The target is the RGS domain of Regulator of G-protein signaling 1 from Xenopus tropicalis.

Target sequence: SLEKLLISEDGQSVFREFLKSEFSEENIEFWLACEDYKATNDSEELRCKANVIYQEFIQPNANKQINIDFSTRNSVTKDLLEPTITTFNDAQKMIFILMERDSYPRFLKSEIFLRLA

Starting nanobody, numbered sequentially along the chain: DVQLVESGGGLVQPGGSLRLSCAASGRTSGLNQMGWFRQAPGKEREFIGAIWVTGGTTYYALSEKGRFTISRDNSKNTLYLQMNSLRPEDTAVYYCAARQLGLLFSPSDARYWGQGTLVTVSS

Modelled complex:
Amino acid sequence: SLEKLLISEDGQSVFREFLKSEFSEENIEFWLACEDYKATNDSEELRCKANVIYQEFIQPNANKQINIDFSTRNSVTKDLLEPTITTFNDAQKMIFILMERDSYPRFLKSEIFLRLA
Amino acid sequence: DVQLVESGGGLVQPGGSLRLSCAASGRTSGLNQMGWFRQAPGKEREFIGAIWVTGGTTYYALSEKGRFTISRDNSKNTLYLQMNSLRPEDTAVYYCAARQLGLLFSPSDARYWGQGTLVTVSS
């Protein structure tokens, strides 16, 4: 499953390689940044990480803008003033579902995956 | 796998400037983040800032805004730290660090380290 693939560093690395070949690596990069964000204990570090994630993936002209709906983007933008552990949860879920329904089935048929098996 | 080699450290007077370099070699294609840390005598290693390897977006520790600038030359796989308006408190060993996945903010985030380059700011 995609959940199991993303638990391991090897699984993350090969899936990222596949997503790069499809010009969609921002999805796993965002997902993993959110996992790192949720593991953060320090409140100032959490605030810094929230701003980095927003700037790279979410703001209107982000270099690696992810495909999430307008209401989710607005909610994250509003929460950025006082970010919490849950700030990116909805966006992260949307991106996981996107990868699970779109990229992951193609990955399972890819040469990259077949080299693992 | 990945080797990081810092250079450019040395003695500089207060108010001066210095540019540090970090050459990356080996299997660099998997790197996602590169950044700079420093360790002053008797202190813990502290984050200065980092850059996304693709796209080139930078981010900094809150305490370092305005004096230090991070940049990267993709053609040379080289990370730079431009340090301006140096103060005696900036005296430290400066370390290059890199990570494949995730964000780079604490020393435990780094997958790869250089050996460091000493910067001494003294009149």

All structures and binding outcomes here are computed predictions, not measurements.

The first variant makes three replacements in the binder: L31→E and N32→Q in CDR1, and S106→K in CDR3. N32 hydrogen-bonds to target R16, while L31 only grazes R16 and S106 grazes target E45. My read on the prediction is a probable loss in affinity, so the starting sequence remains the working design. No reliable pose emerges, and the blame cannot be divided among the three.

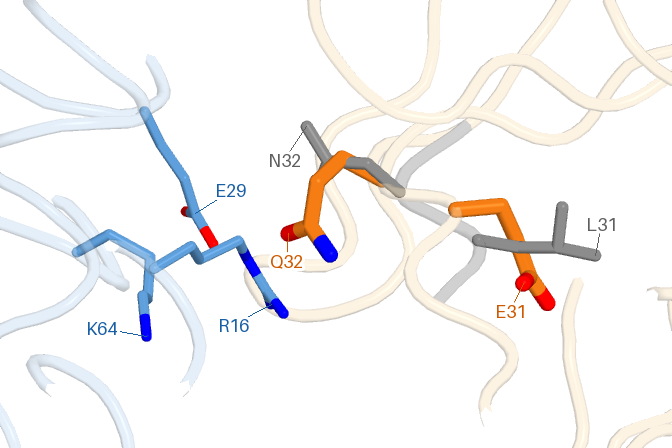
N32→Q and L31→E, with old side chains in gray, new ones in orange, and target R16, E29 and K64 in blue. The close-ups each come from a single predicted structure, whose polar contacts are dashed; some don't hold up in repeat predictions, and the text doesn't count them.

Next come W52→R in CDR2 and L101→N in CDR3. W52 rests against target V52, E56 and F57, and L101 against target Q12, R16 and L32. On this target, the pair is predicted to be a severe impairment and is dropped. The complex cannot be modelled with confidence; giving up two hydrophobic contacts may be too costly in this background.

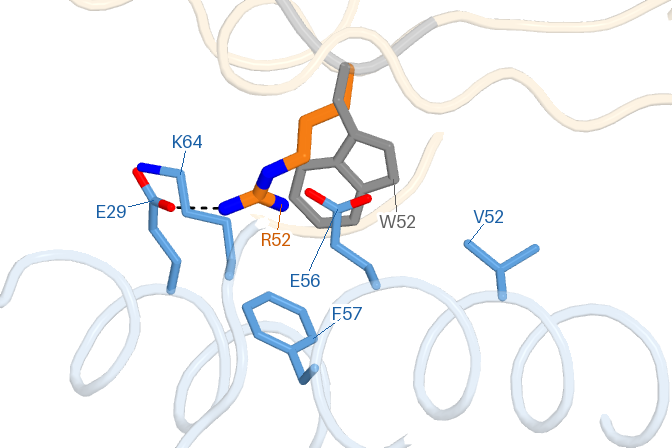
W52→R beside target E29, V52, E56, F57 and K64.

Another variant combines L101→N with L31→D and F105→V. Both leucines lie near target R16, and F105 in CDR3 covers the helical target residues E45, C48, K49 and V52. The predicted verdict is improved binding, and this becomes the working design. N101 hydrogen-bonds to target Q12 and R16 while still touching L32, V105 keeps all of its patch but V52, and D31 has no stable partner. New hydrogen bonds also join the binder's L103 backbone to target D36 and binder S106 to target E45. CDR3 may be seating better, though no single replacement can take the credit.

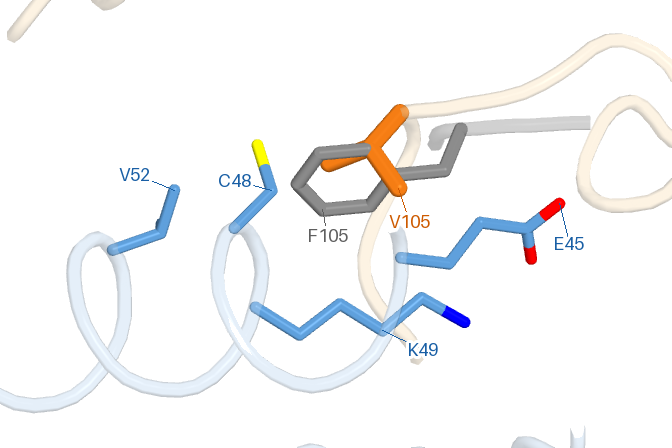
F105→V against target E45, C48, K49 and V52.

W52→R is now made alone, again removing the indole from target V52, E56 and F57. With this replacement, predicted binding improves, and it is carried forward. R52 forms salt bridges with target E29 and E56, which plausibly outweigh the nearness of target K64. Binder D31 comes up against E29, and N101 loses its hydrogen bonds. The same arginine was part of a poor variant that still had L31 and F105, so its value seems to depend on context.

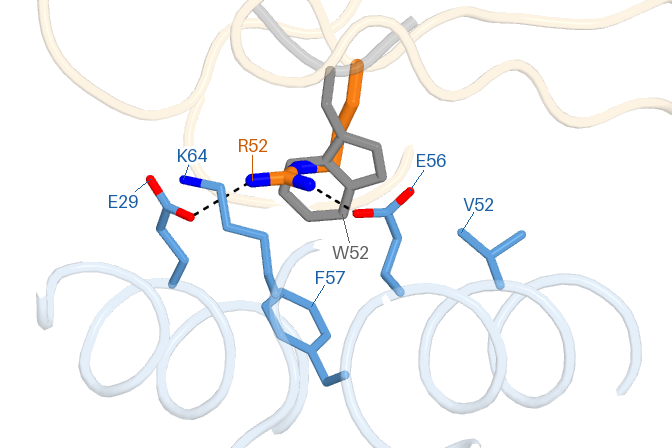
W52→R among target E29, V52, E56, F57 and K64.

S106→K replaces the serine that now hydrogen-bonds to target E45. I read the prediction as a large loss in affinity, and serine stays. The lysine does make a salt bridge with E45, but it also approaches target K49, and the binder loses the contacts from S29 to target S13 and from L62 to target R47. A long cation probably fits poorly where the acid has a basic neighbour.

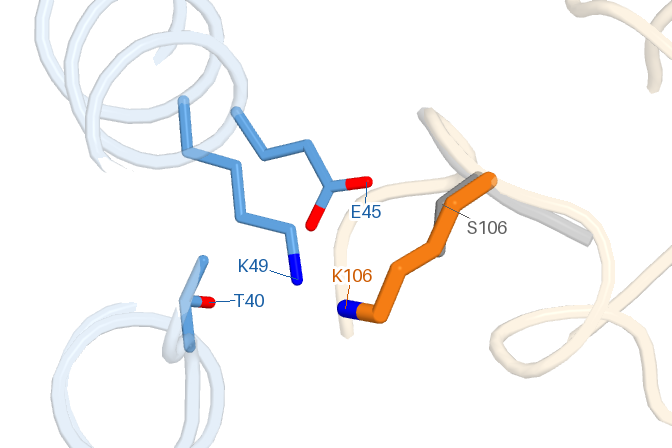
S106→K near target T40, E45 and K49.

D31→S and G102→N change the aspartate lying against target E29 and a CDR3 glycine that skims target D36. The expected effect on binding is an impairment, so neither is kept. S31 leans on target R16 and N102 bonds to the backbone of target L32, but the pose shifts and binder T57 loses its hydrogen bond to target E56. The new contacts may come at the expense of CDR2's fit.

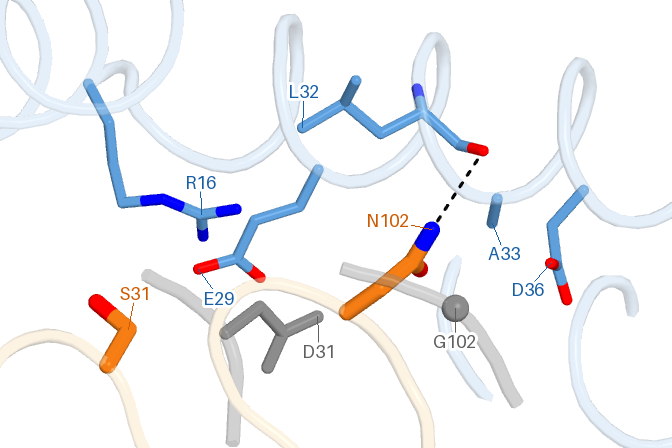
G102→N and D31→S with target R16, E29, L32, A33 and D36.

The next variant carries R52→Y, N101→W and D109→Q. R52 pairs with target E29 and E56, N101 touches target L32, and D109 in CDR3 pairs with target K49 close to the acids D36 and E45. The computed verdict is much worse binding, and the working design stands. Y52 lies on E56 and F57, W101 spreads over Q12, S13, R16 and L32, and Q109 hydrogen-bonds to E45. I suspect that aromatic packing does not repay the lost salt bridges, although the replacements are not separated here.

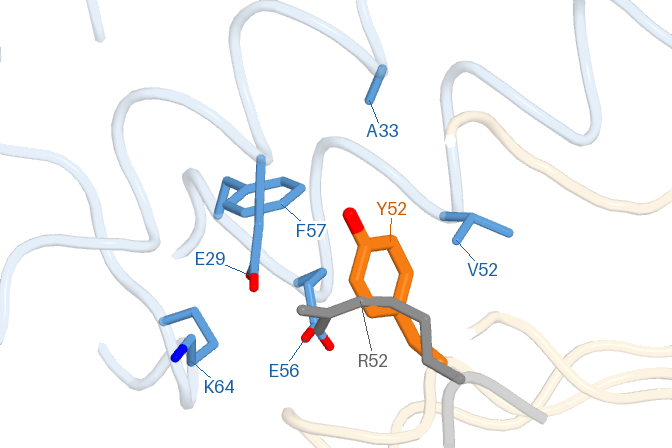
R52→Y with target E29, V52, E56, F57 and K64.

R99→K exchanges one cation for another at the CDR3 salt bridge to target D36. With lysine, modelled binding holds steady, and the working design keeps R99. K99 makes the same bridge and likewise sits near target K49, suggesting that the charge matters more than the group carrying it.

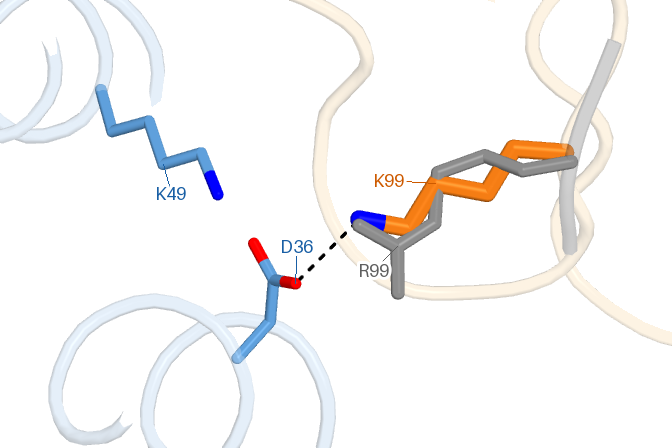
R99→K beside target D36 and K49.

N101→S shortens the side chain resting on target L32. My reading is a probable drop in predicted affinity, so asparagine is retained. Serine scarcely reaches target Q12 and L32, and the binder's links from R52 to target E29 and from T57 to target E56 loosen, costing a salt bridge and a hydrogen bond. Polarity alone seems insufficient here without the right length.

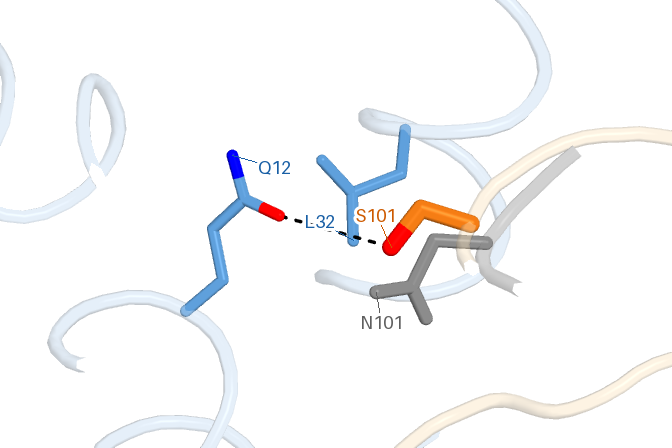
N101→S near target Q12 and L32.

Q100→R is then combined with two reversions, N101→L and V105→F. Q100 has no consistent partner, N101 touches target L32, and V105 sits on target E45, C48 and K49. Against the target, this set is a major predicted impairment and is discarded. There is no trustworthy pose, so contacts cannot tell us whether the added charge or the restored bulk is responsible.

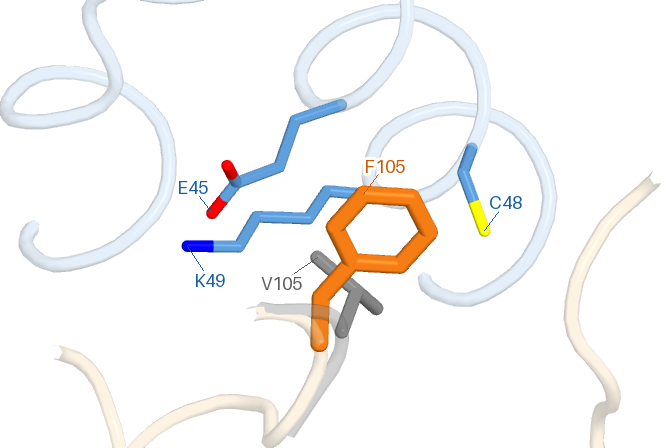
V105→F with target E45, C48 and K49.

T57→K in CDR2 is paired with N101→L. The threonine hydrogen-bonds to target E56 and N63, and the asparagine lies against target L32. The modelled verdict is sharply worsened binding, and both are left behind. No dependable pose is found. Lysine might look a natural partner for E56, but it may be unable to reproduce threonine's short-range bonds, and the leucine could equally be at fault.

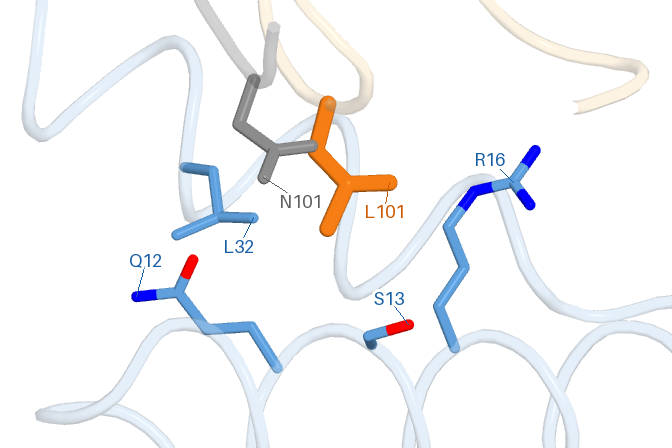
N101→L with target Q12, S13, R16 and L32.

D31→L and Y59→S remove the acid beside target E29 and the CDR2 ring lying on target V52. With these two, binding is predicted to weaken greatly, and the working design is unchanged. L31 only brushes target R16, and S59 hardly reaches V52. Uncovering that valine is a plausible cost, though losing the aspartate may matter too.

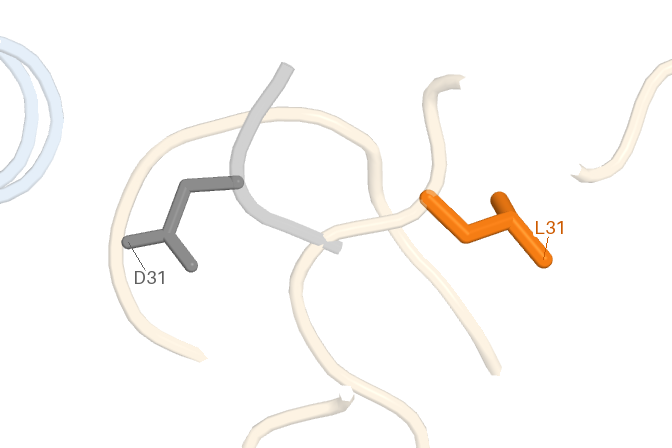
D31→L, with the old binder laid onto the new pose and no target residue close enough to draw.

Y59→K alters only the tyrosine on target V52. I take the prediction as a steep loss in affinity, so Y59 stays. Without a credible pose the reason is an inference: a flexible, charged chain is probably a poor substitute for a ring covering a hydrophobic spot on a helix.

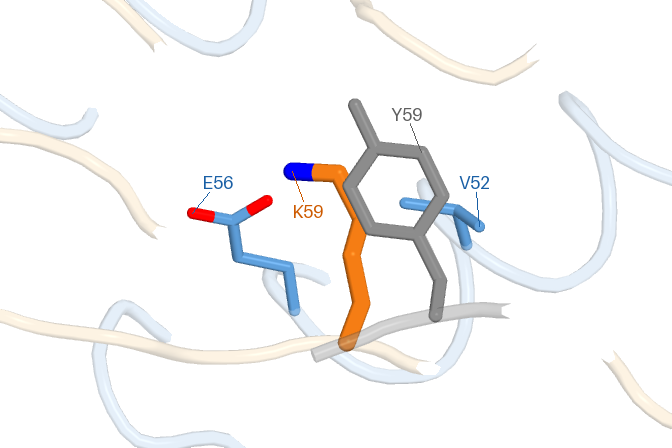
Y59→K beside target V52 and E56.

G30→S adds a side chain to a CDR1 glycine whose backbone hydrogen-bonds to target R16. The computed effect is a probable impairment, and glycine is kept. S30 makes only glancing contact with target K20, the backbone bond is gone, and binder D31 moves its packing from target E29 to R16. Glycine may allow a loop shape that serine disturbs.

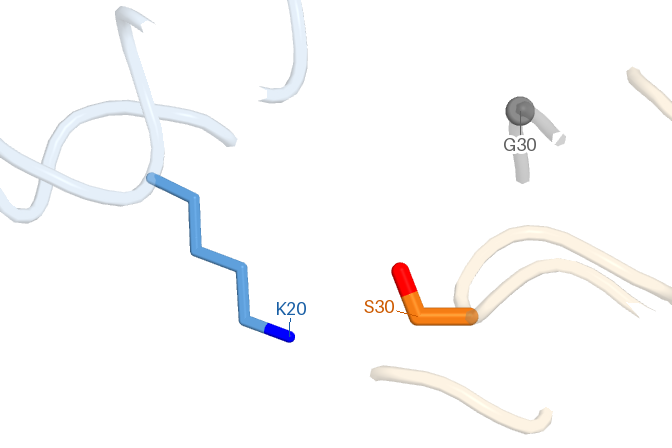
G30→S near target K20, with the old binder laid onto the new pose.

R52→Y, V105→D and S106→R come together. R52 bridges to target E29 and E56, V105 contacts target E45, C48 and K49, and S106 bonds to E45. The verdict on predicted binding is far worse, and none is adopted. No pose is reliable enough to inspect. An acid beside E45 could be unfavourable, and both Y52 and a cation at 106 have already appeared in poor variants.

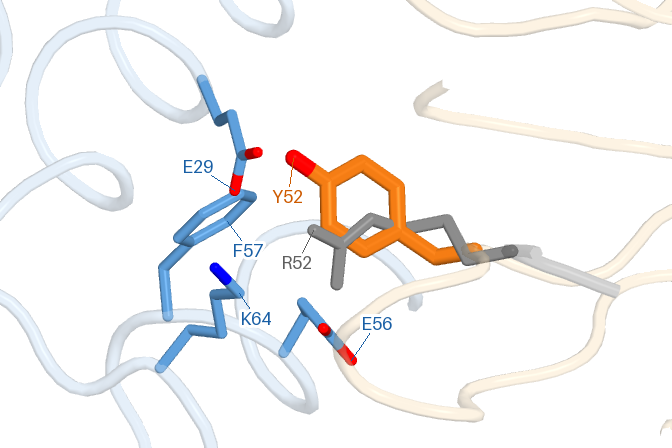
R52→Y among target E29, E56, F57 and K64.

Another variant joins G30→S and R99→K with T54→S in CDR2. G30 and T54 both hydrogen-bond to target R16, and R99 pairs with target D36. With all three, expected binding is about level, so the working design stays. S54 bonds to target R16, E29 and K64, K99 keeps the salt bridge, and S30 just skims R16. Since G30→S alone is unfavourable and R99→K neutral, S54 may be making up the difference.

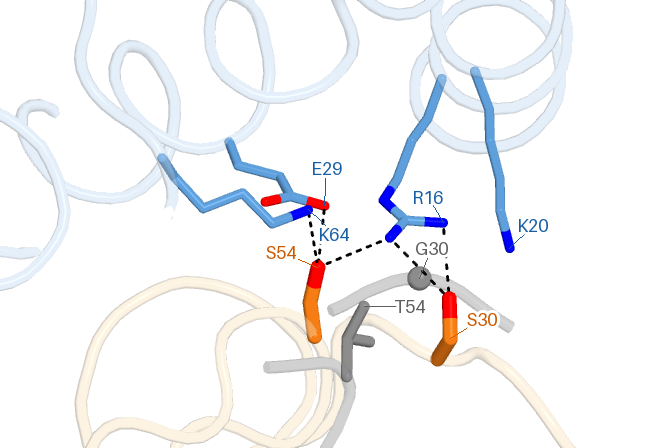
T54→S and G30→S with target R16, K20, E29 and K64.

D31→R reverses the charge of the residue lying against target E29. My read is a large fall in predicted affinity, and D31 remains. One might expect a salt bridge, but the arginine finds no lasting contact, and binder S29 and L62 lose their contacts with target S13 and R47. Other contacts appear, so the size of the loss is not well explained. Neighbouring like charges are not always a defect to repair.

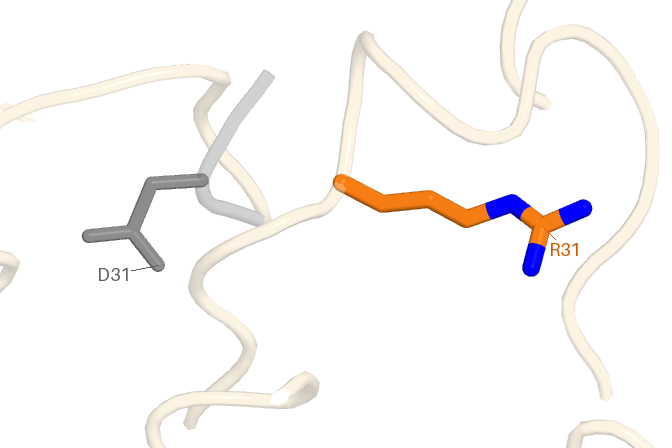
D31→R, with the old binder overlaid on the new pose and no target residue within drawing range.

N101→L by itself restores the original leucine where asparagine touches target L32. On the target, this is a heavy predicted impairment, and N101 is kept. The leucine contacts target Q12 and L32, but the hydrogen bond from the binder's L103 backbone to target D36 disappears. Asparagine's advantage is isolated here, and it may lie in how it sets the surrounding loop.

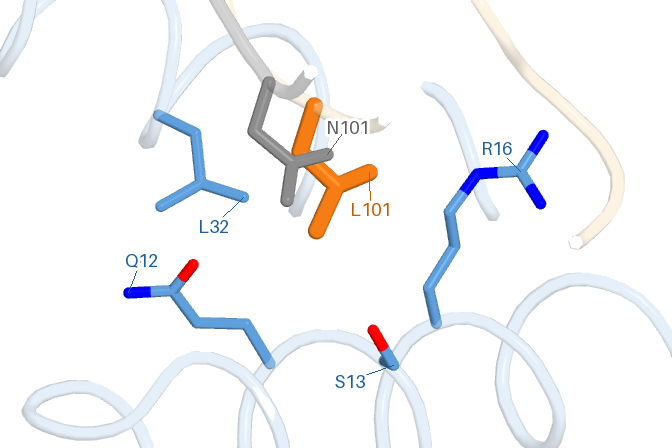
N101→L against target Q12, S13, R16 and L32.

Q33→T in CDR1 is paired with T54→S. Q33 has no persistent contact with the target, while T54 hydrogen-bonds to target R16. The predicted verdict is greatly improved binding, and both enter the working design. S54 bonds to target E29 and K64, the binder's G55 backbone bonds to target N63, and T57 gains contact with target Q55, although R52 gives up its bridge to E29. The smaller serine may let CDR2 settle against the target's loop. T33 still has no regular partner but could act through the binder's own shape, so the credit belongs to the pair.

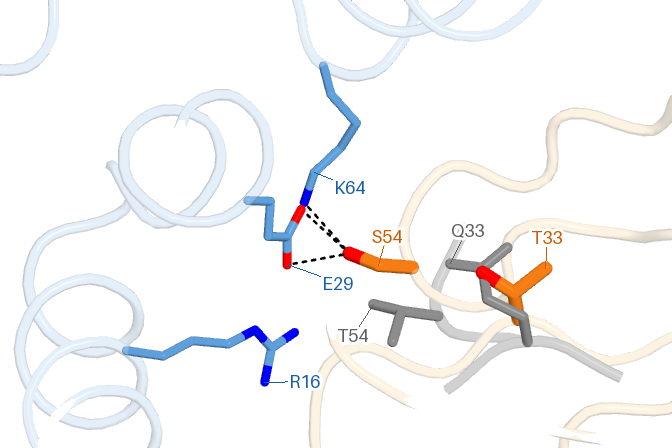
T54→S and Q33→T with target R16, E29 and K64.

That variant is the best overall. It carries L31→D, Q33→T, W52→R, T54→S, L101→N and F105→V, has a confidently modelled interface, and is predicted to bind far better than the start.

Final sequence: DVQLVESGGGLVQPGGSLRLSCAASGRTSGDNTMGWFRQAPGKEREFIGAIRVSGGTTYYALSEKGRFTISRDNSKNTLYLQMNSLRPEDTAVYYCAARQNGLLVSPSDARYWGQGTLVTVSS

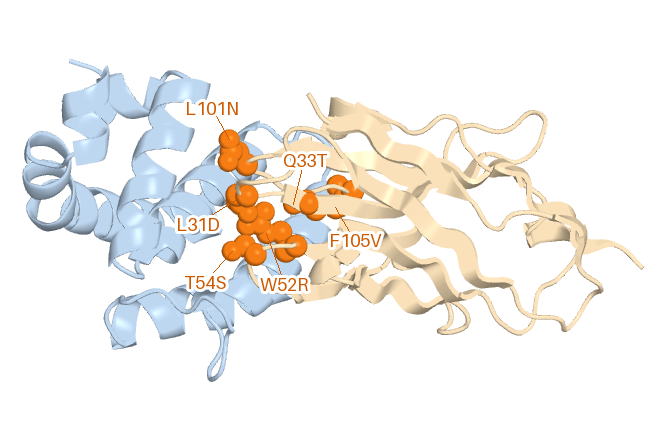
The whole final complex, with the target in pale blue, the binder in pale orange and side chains that differ from the start as orange spheres.

For this target, the predictions favor a largely polar binding surface around a modest hydrophobic patch. In CDR2, that means arginine at 52 for target E56, at least alongside D31 and V105, and small residues for close hydrogen bonds: S54 to target E29 and K64, the G55 backbone to N63, and T57 to E56. The support for S54 is strongest in company with T33. The hydrophobic contacts come from the binder's Y59 ring on target C48 and V52, L103 on K49, V52 and I53, and a compact V105 on E45, C48 and K49.

Elsewhere in CDR3, the predictions favor asparagine at 101 beside target Q12 and L32, and accept arginine or lysine at 99 opposite target D36. Binder D109 and R111 add salt bridges to target K49 and E9. In CDR1, they favor glycine at 30 and aspartate at 31, which lies against target R16 and E29.

They disfavor leucine or serine at 101, lysine at 59 or 106, and arginine at 31. A nearby target acid is not reason enough to add a cation, probably because acids and bases lie so close together on this surface, and a new contact appears to help only when the rest of the binder stays well seated.